# Reading a nanobody interface on a dodecin domain

A lone phenylalanine was the only aromatic residue at this site on the dodecin domain-containing protein of Rhodopila globiformis, a surface formed by strands, a helix and a loop. The binder was a nanobody (VHH), numbered here sequentially along its chain. All structures and binding outcomes were computed rather than measured.

Target sequence: MAVASVTKITAASADGFDAAVREGLERANKTLRNITGLHVMEQKASVNNGKISEYRVTMEVTFILES

Starting nanobody: DVQLVESGGGLVHPGGSLRLSCAASGRTFRIFTMGWFRQAPGKDREFVAAIQLRIGDTYYADSVQGRFTISRDNDKNSVYLQMNSLKPEDTAVYYCAAGNNLFISKDEREYDYWGRGTQVTVSS

Backbone model:
Amino acid sequence: MAVASVTKITAASADGFDAAVREGLERANKTLRNITGLHVMEQKASVNNGKISEYRVTMEVTFILES
Amino acid sequence: DVQLVESGGGLVHPGGSLRLSCAASGRTFRIFTMGWFRQAPGKDREFVAAIQLRIGDTYYADSVQGRFTISRDNDKNSVYLQMNSLKPEDTAVYYCAAGNNLFISKDEREYDYWGRGTQVTVSS
């Protein structure tokens, strides 16, 4: 029987929100198996001298627990 | 839901050691990170140490690095904080915290469950 579980992650990148999502997922894959989806909860950007310096996402990652 | 119970606090002389324990019960499958925060009288609560429960990665505040060690016992759903070389500035109420966050965070807002705290006093 498969059970879905959800955990929260925060990830960041200088290269955009899409890059932050990819980096976050890559890192989560090192810890979790059977990731099936993600849900972006927040997108935030840091600004220095009028320019974006960092893109940050907070997301929930869904994965399947094997039983 | 998830309940956290701390133990092991007490009074100790400078240079001494204490070991704190935190036992988790309830829906423990929801938690991925556990750790310790502390609050001295009149100060903000601050991060001490945390451990990622699936892979065992640890992270320490600079002020305790090298003196404190966090560990886990998967069979008992428990984490421990070994505190060595204690200083008067380590005096505080120590709170166990646990969260659904996959990655360790120093931000207390990332932790969903909290114990009631245990007093640690380091005094001559």

Substitutions always refer to the binder. Each trial was built on, and compared with, the current lead, initially the starting nanobody.

## Trial 1

From what the model said, p.Asn100Trp/p.Phe103Glu likely diminished binding greatly. In CDR3, Asn100 had hydrogen-bonded along the target strand from Val6 to Lys8, while Phe103 had packed against target Ile9, Arg27 and Ala28. The variant had no reliable pose. Extra bulk at the strand or charge against hydrophobic surface could have been responsible.

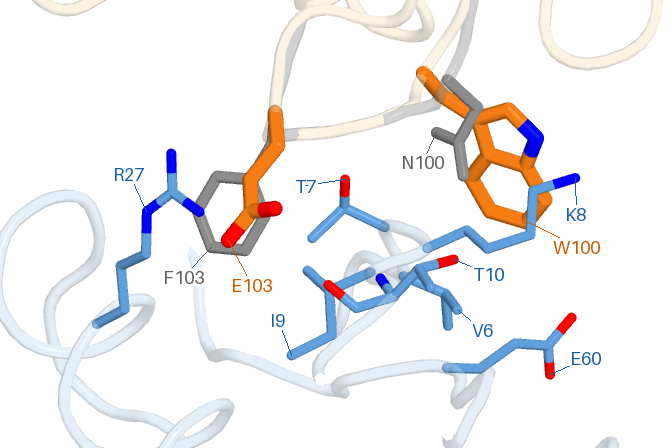
p.Asn100Trp/p.Phe103Glu laid onto the earlier pose near target Val6, Lys8 and Arg27, with old side chains gray, new ones orange and target residues blue. The close-ups each come from a single predicted structure, whose polar contacts are dashed; the text counts only contacts that most of the models share.

## Trial 2

Were the binder to take on p.Phe32Met/p.Ile55Asp/p.Arg109Ser, the predicted result would be little change in binding. Met32 in CDR1 kept the packing against target Thr7 and Phe63. Asp55 in CDR2 still rested on target Thr31 and added a hydrogen bond, but binder Asn100 lost its side-chain bond to the Lys8 backbone. Position 109 made no lasting contact either way. Gain and loss may have cancelled, and the lead stayed.

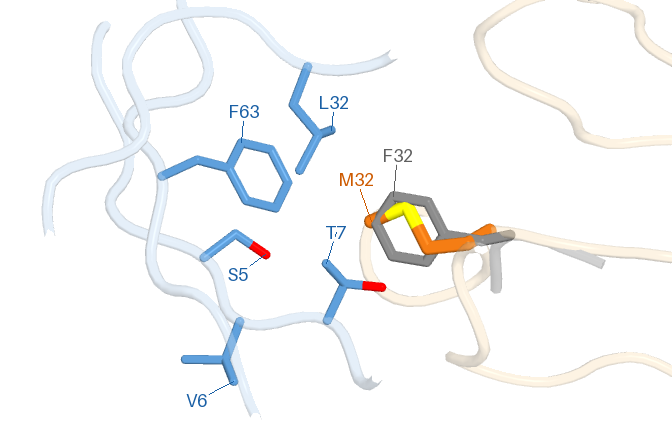
p.Phe32Met near target Thr7 and Phe63.

## Trial 3

Predicted affinity after p.Phe32Tyr/p.Asn100Met/p.Asn101Ser was sharply reduced. The model could not place this variant with confidence. Methionine lacks the amide with which Asn100 had bonded to the target backbone, a plausible cause, although changes beside target Phe63 and at the barely engaged position 101 came with it.

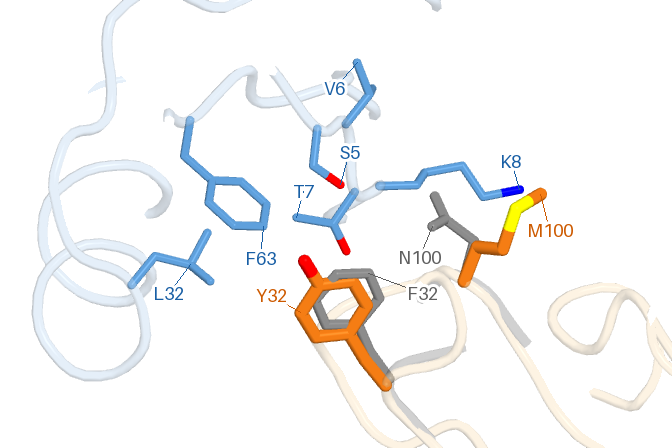
p.Asn100Met and p.Phe32Tyr laid onto the earlier pose near target Val6, Lys8 and Phe63.

## Trial 4

In the model, p.Phe32Met/p.Asn101Asp strongly disfavored complex formation. No dependable pose emerged. Binder Asn101 had only grazed target Thr7 and Lys8, and Met32 had been tolerated in trial 2. Suspicion therefore fell on Asp101, despite the nearby positive lysine, though the different backgrounds left this an inference.

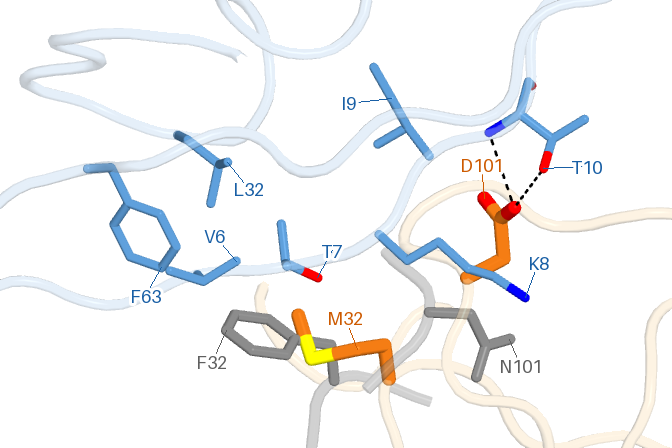
p.Asn101Asp and p.Phe32Met near target Thr7, Lys8 and Phe63.

## Trial 5

The model indicated that p.Phe32His/p.Phe103Tyr likely weakened binding severely. The binder's phenylalanines had covered target Thr7 and Phe63 on one side and Ile9, Arg27 and Ala28 on the other. Both replacements kept a ring but added polarity, which may have suited these patches poorly. The pose was uncertain.

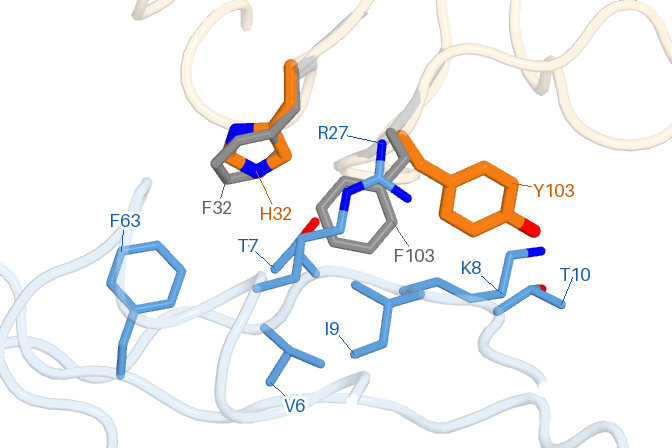
p.Phe103Tyr and p.Phe32His laid onto the earlier pose near target Ile9, Arg27 and Phe63.

## Trial 6

With p.Phe32Asp/p.Ile55Leu/p.Phe103Val, the expected result was a large loss of binding. Aspartate brought charge to the position facing target Phe63, valine offered less reach toward the helix, and leucine reshaped the residue beside target Thr31. Without a credible pose, these effects could not be separated.

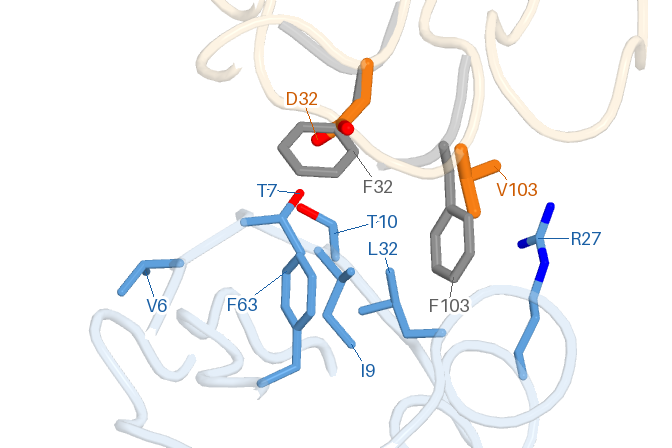
p.Phe103Val and p.Phe32Asp laid onto the earlier pose near target Ile9, Arg27 and Phe63.

## Trial 7

Computed affinity after p.Thr33Ser/p.Asn101Tyr/p.Ile104Pro was improved. Where Asn101 had skimmed the strand, Tyr101 packed against target Lys8 and Ile9. A broad ring can cover both a lysine's hydrocarbon stem and a branched neighbor. Positions 33 and 104 made no steady contact before or after, but could have influenced loop shape. All three substitutions were carried into the new lead.

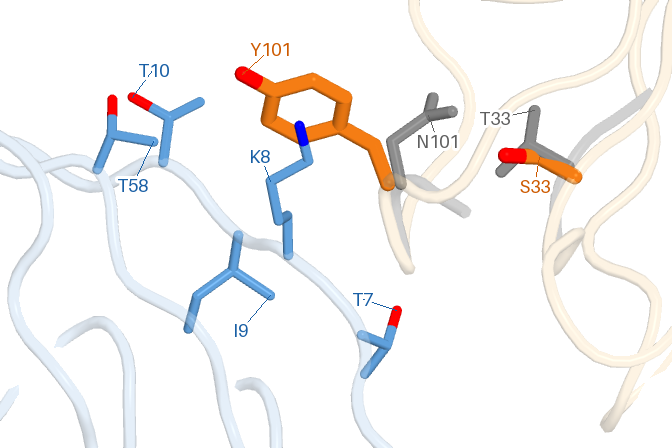
p.Asn101Tyr and p.Thr33Ser with target Lys8, Ile9 and Thr10.

## Trial 8

The pair p.Ile55Ala/p.Tyr101Leu was predicted to disfavor complex formation heavily. Ala55 lost hold of target Thr31, and Leu101 merely brushed Thr7 and Lys8. Binder Asn100 also lost its side-chain bond to the Lys8 backbone. Binder Glu110 gained a salt bridge to Lys8, apparently too little compensation.

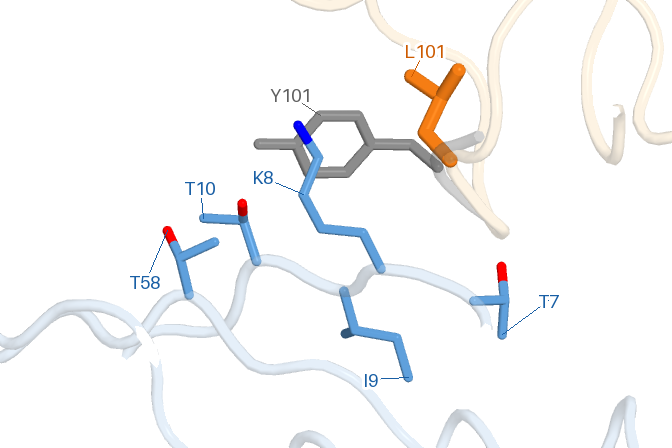
p.Tyr101Leu near target Thr7, Lys8 and Ile9.

## Trial 9

According to the model, p.Phe32Tyr/p.Gln52Thr/p.Arg54Phe likely diminished binding greatly. In CDR2, Arg54 had leaned on target Leu32, and Gln52 had scarcely reached Thr31. No trustworthy pose remained to explain the loss. Tyr32 had also appeared in trial 3, but was never tested alone.

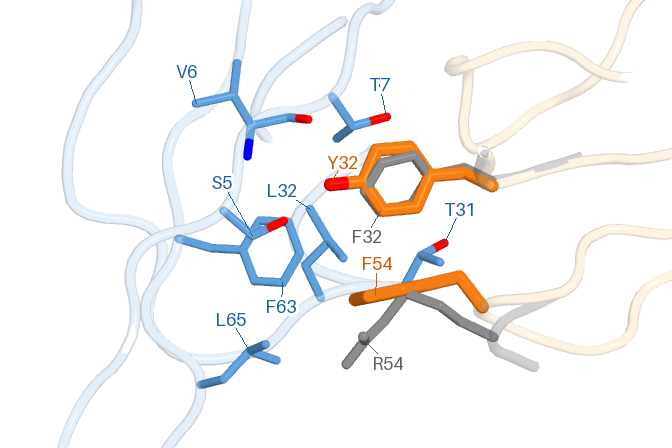
p.Arg54Phe and p.Phe32Tyr laid onto the earlier pose near target Thr31, Leu32 and Phe63.

## Trial 10

Were the lead to acquire p.Tyr101Lys/p.Leu102Ile, a steep loss of binding would be expected. Binder Leu102 had nestled among target Thr7, Ile9, Ala28, Thr31 and Leu32 while its backbone paired with the strand. Isoleucine branches earlier and might have fitted badly, while Lys101 replaced a ring with positive charge near target Lys8. The pose was unresolved.

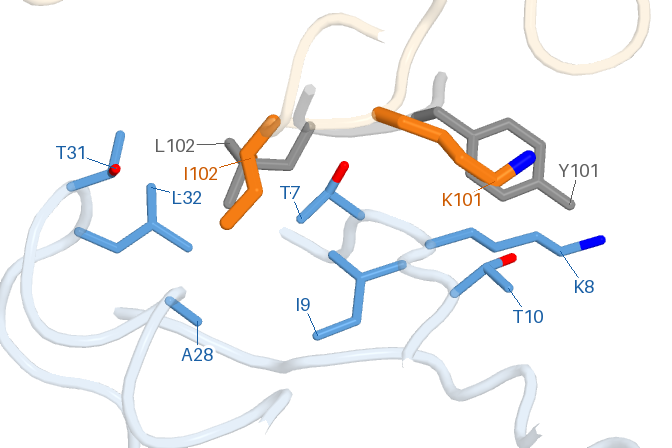
p.Leu102Ile and p.Tyr101Lys near target Lys8, Ile9 and Ala28.

## Trial 11

Modelled affinity after p.Arg54Ile/p.Ile55Asp rose. Position 54 exchanged packing on target Leu32 for packing on Thr31, and Asp55 both touched and hydrogen-bonded to that threonine. The pairing suited a residue bearing a methyl and a hydroxyl. Asp55 had brought no net gain in trial 2's combination, so it could not take sole credit. Both substitutions joined the lead.

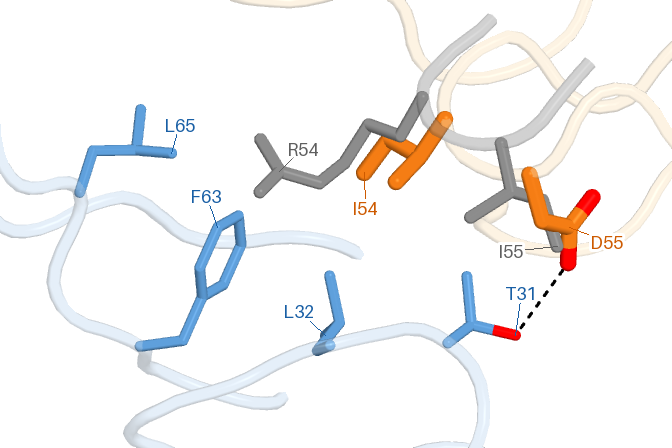
p.Arg54Ile and p.Ile55Asp near target Thr31 and Leu32.

## Trial 12

The prediction for p.Phe32Leu/p.Tyr59Trp/p.Leu102Pro was that it strongly disfavored complex formation. No convincing pose was found. Proline lacks a backbone NH and probably disrupted the pairing of position 102 with the target strand. The variant also lost the ring covering target Val6, Thr7 and Phe63, and enlarged a residue that had grazed Arg27.

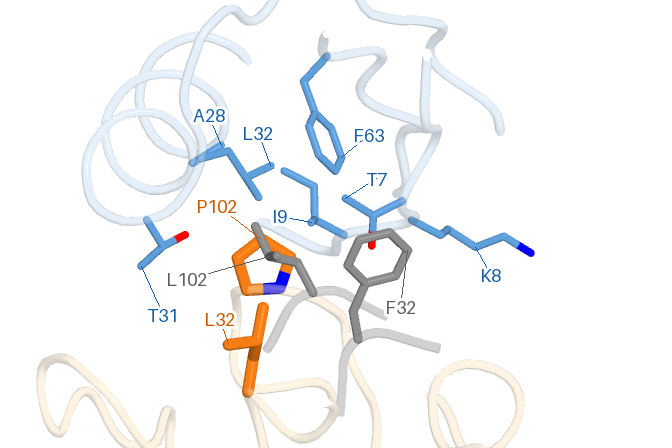
p.Leu102Pro and p.Phe32Leu near target Thr7, Lys8 and Phe63.

## Trial 13

By the model's account, p.Asn100Glu/p.Leu102Trp likely cut binding sharply. Backbone pairing survived, and Glu100 formed a salt bridge with target Lys8, but the asparagine's side-chain bonds vanished. Trp102 reached target Phe63 and hydrogen-bonded to Thr31 while giving up Ile9 and Ala28. Binder Ile54 and Asp55 stopped packing on Thr31, suggesting that the bulky ring had displaced its neighbors.

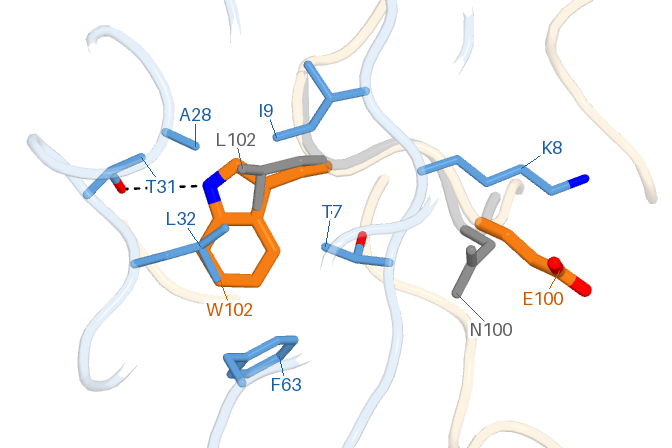
p.Leu102Trp and p.Asn100Glu with target Lys8, Thr31 and Phe63.

## Trial 14

With p.Tyr59Phe/p.Asn100Thr, the computed result was a loss of binding. Position 59 barely met target Arg27 with either ring. Thr100 kept its backbone bond to target Thr7 but lost the bonds to Val6 and Lys8. This pointed to the asparagine amide, whose reach and paired donor and acceptor suit an exposed backbone.

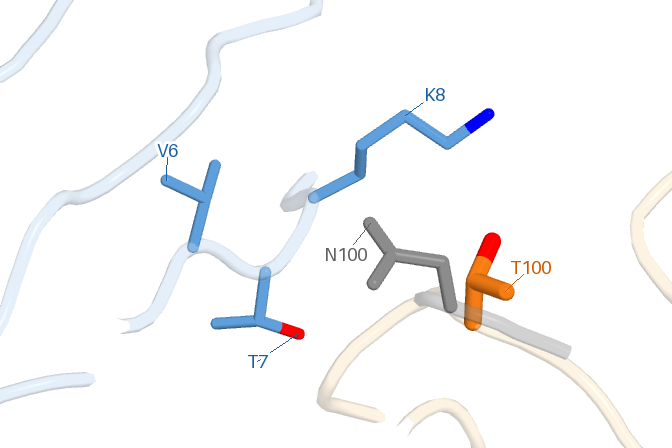
p.Asn100Thr beside target Val6, Thr7 and Lys8.

## Trial 15

Predicted affinity after p.Phe29Tyr/p.Gly99Ser was improved. Phe29 in CDR1 had grazed target Ser5, but neither new residue made steady contact. Binder Asn100 gained packing on target Lys8, perhaps because serine steadied CDR3; direct contacts did not explain the gain. Both substitutions were kept.

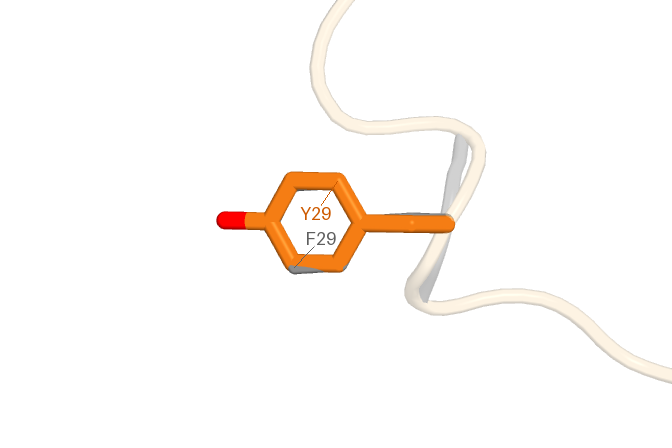
p.Phe29Tyr, with no target residue close enough to be drawn.

## Trial 16

In the prediction, p.Asp57Glu/p.Ser105Gln/p.Arg109Ser left complex formation essentially unaffected. The longer Glu57 in CDR2 reached a salt bridge with target Arg27, Gln105 brushed Thr10, and position 109 stayed disengaged. Binder Leu102 lost its packing on target Thr31, possibly offsetting these additions. The lead was unchanged.

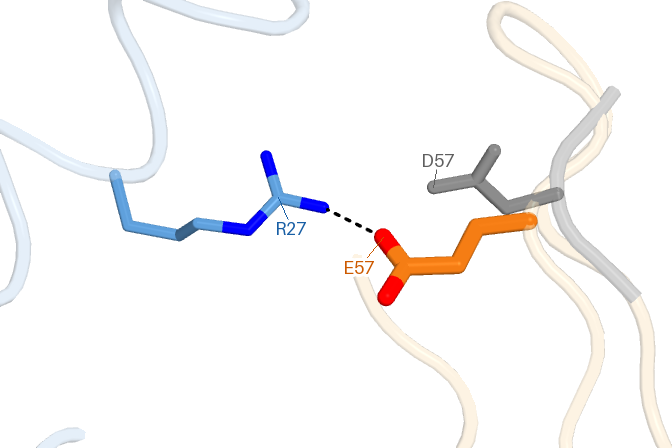
p.Asp57Glu with target Arg27.

## The final design and the target's preferences

The best design came from trial 15 and combined the substitutions of trials 7, 11 and 15. Its modelled interface was confident, and its predicted binding far exceeded that of the start.

Final nanobody: DVQLVESGGGLVHPGGSLRLSCAASGRTYRIFSMGWFRQAPGKDREFVAAIQLIDGDTYYADSVQGRFTISRDNDKNSVYLQMNSLKPEDTAVYYCAASNYLFPSKDEREYDYWGRGTQVTVSS

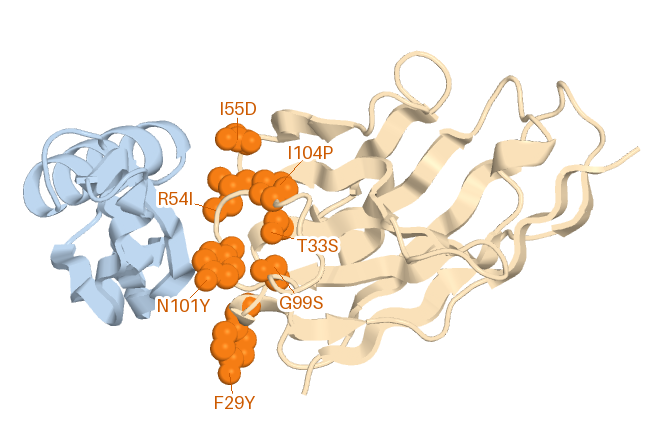
The final complex, with the target pale blue, the binder pale orange and side chains differing from the start as orange spheres.

The predictions favored a CDR3 paired with the target strand at Val6 to Lys8. Asparagine at binder position 100 supplied side-chain hydrogen bonds, and tyrosine at 101 covered target Lys8, Ile9 and Thr10. Leucine at 102 and phenylalanine at 103 provided hydrophobic packing between strand and helix. Around this core, binder Phe32 covered target Phe63, with methionine tolerated in one combination, while Ile54 and Asp55 offered target Thr31 a nonpolar and a polar partner.

The predictions disfavored combinations that replaced binder Asn100, Leu102 or Phe103, removed the ring at 101, or put polar groups at 32, although none of these changes was tested alone. New salt bridges never came with a net predicted gain when existing packing or hydrogen bonds were lost.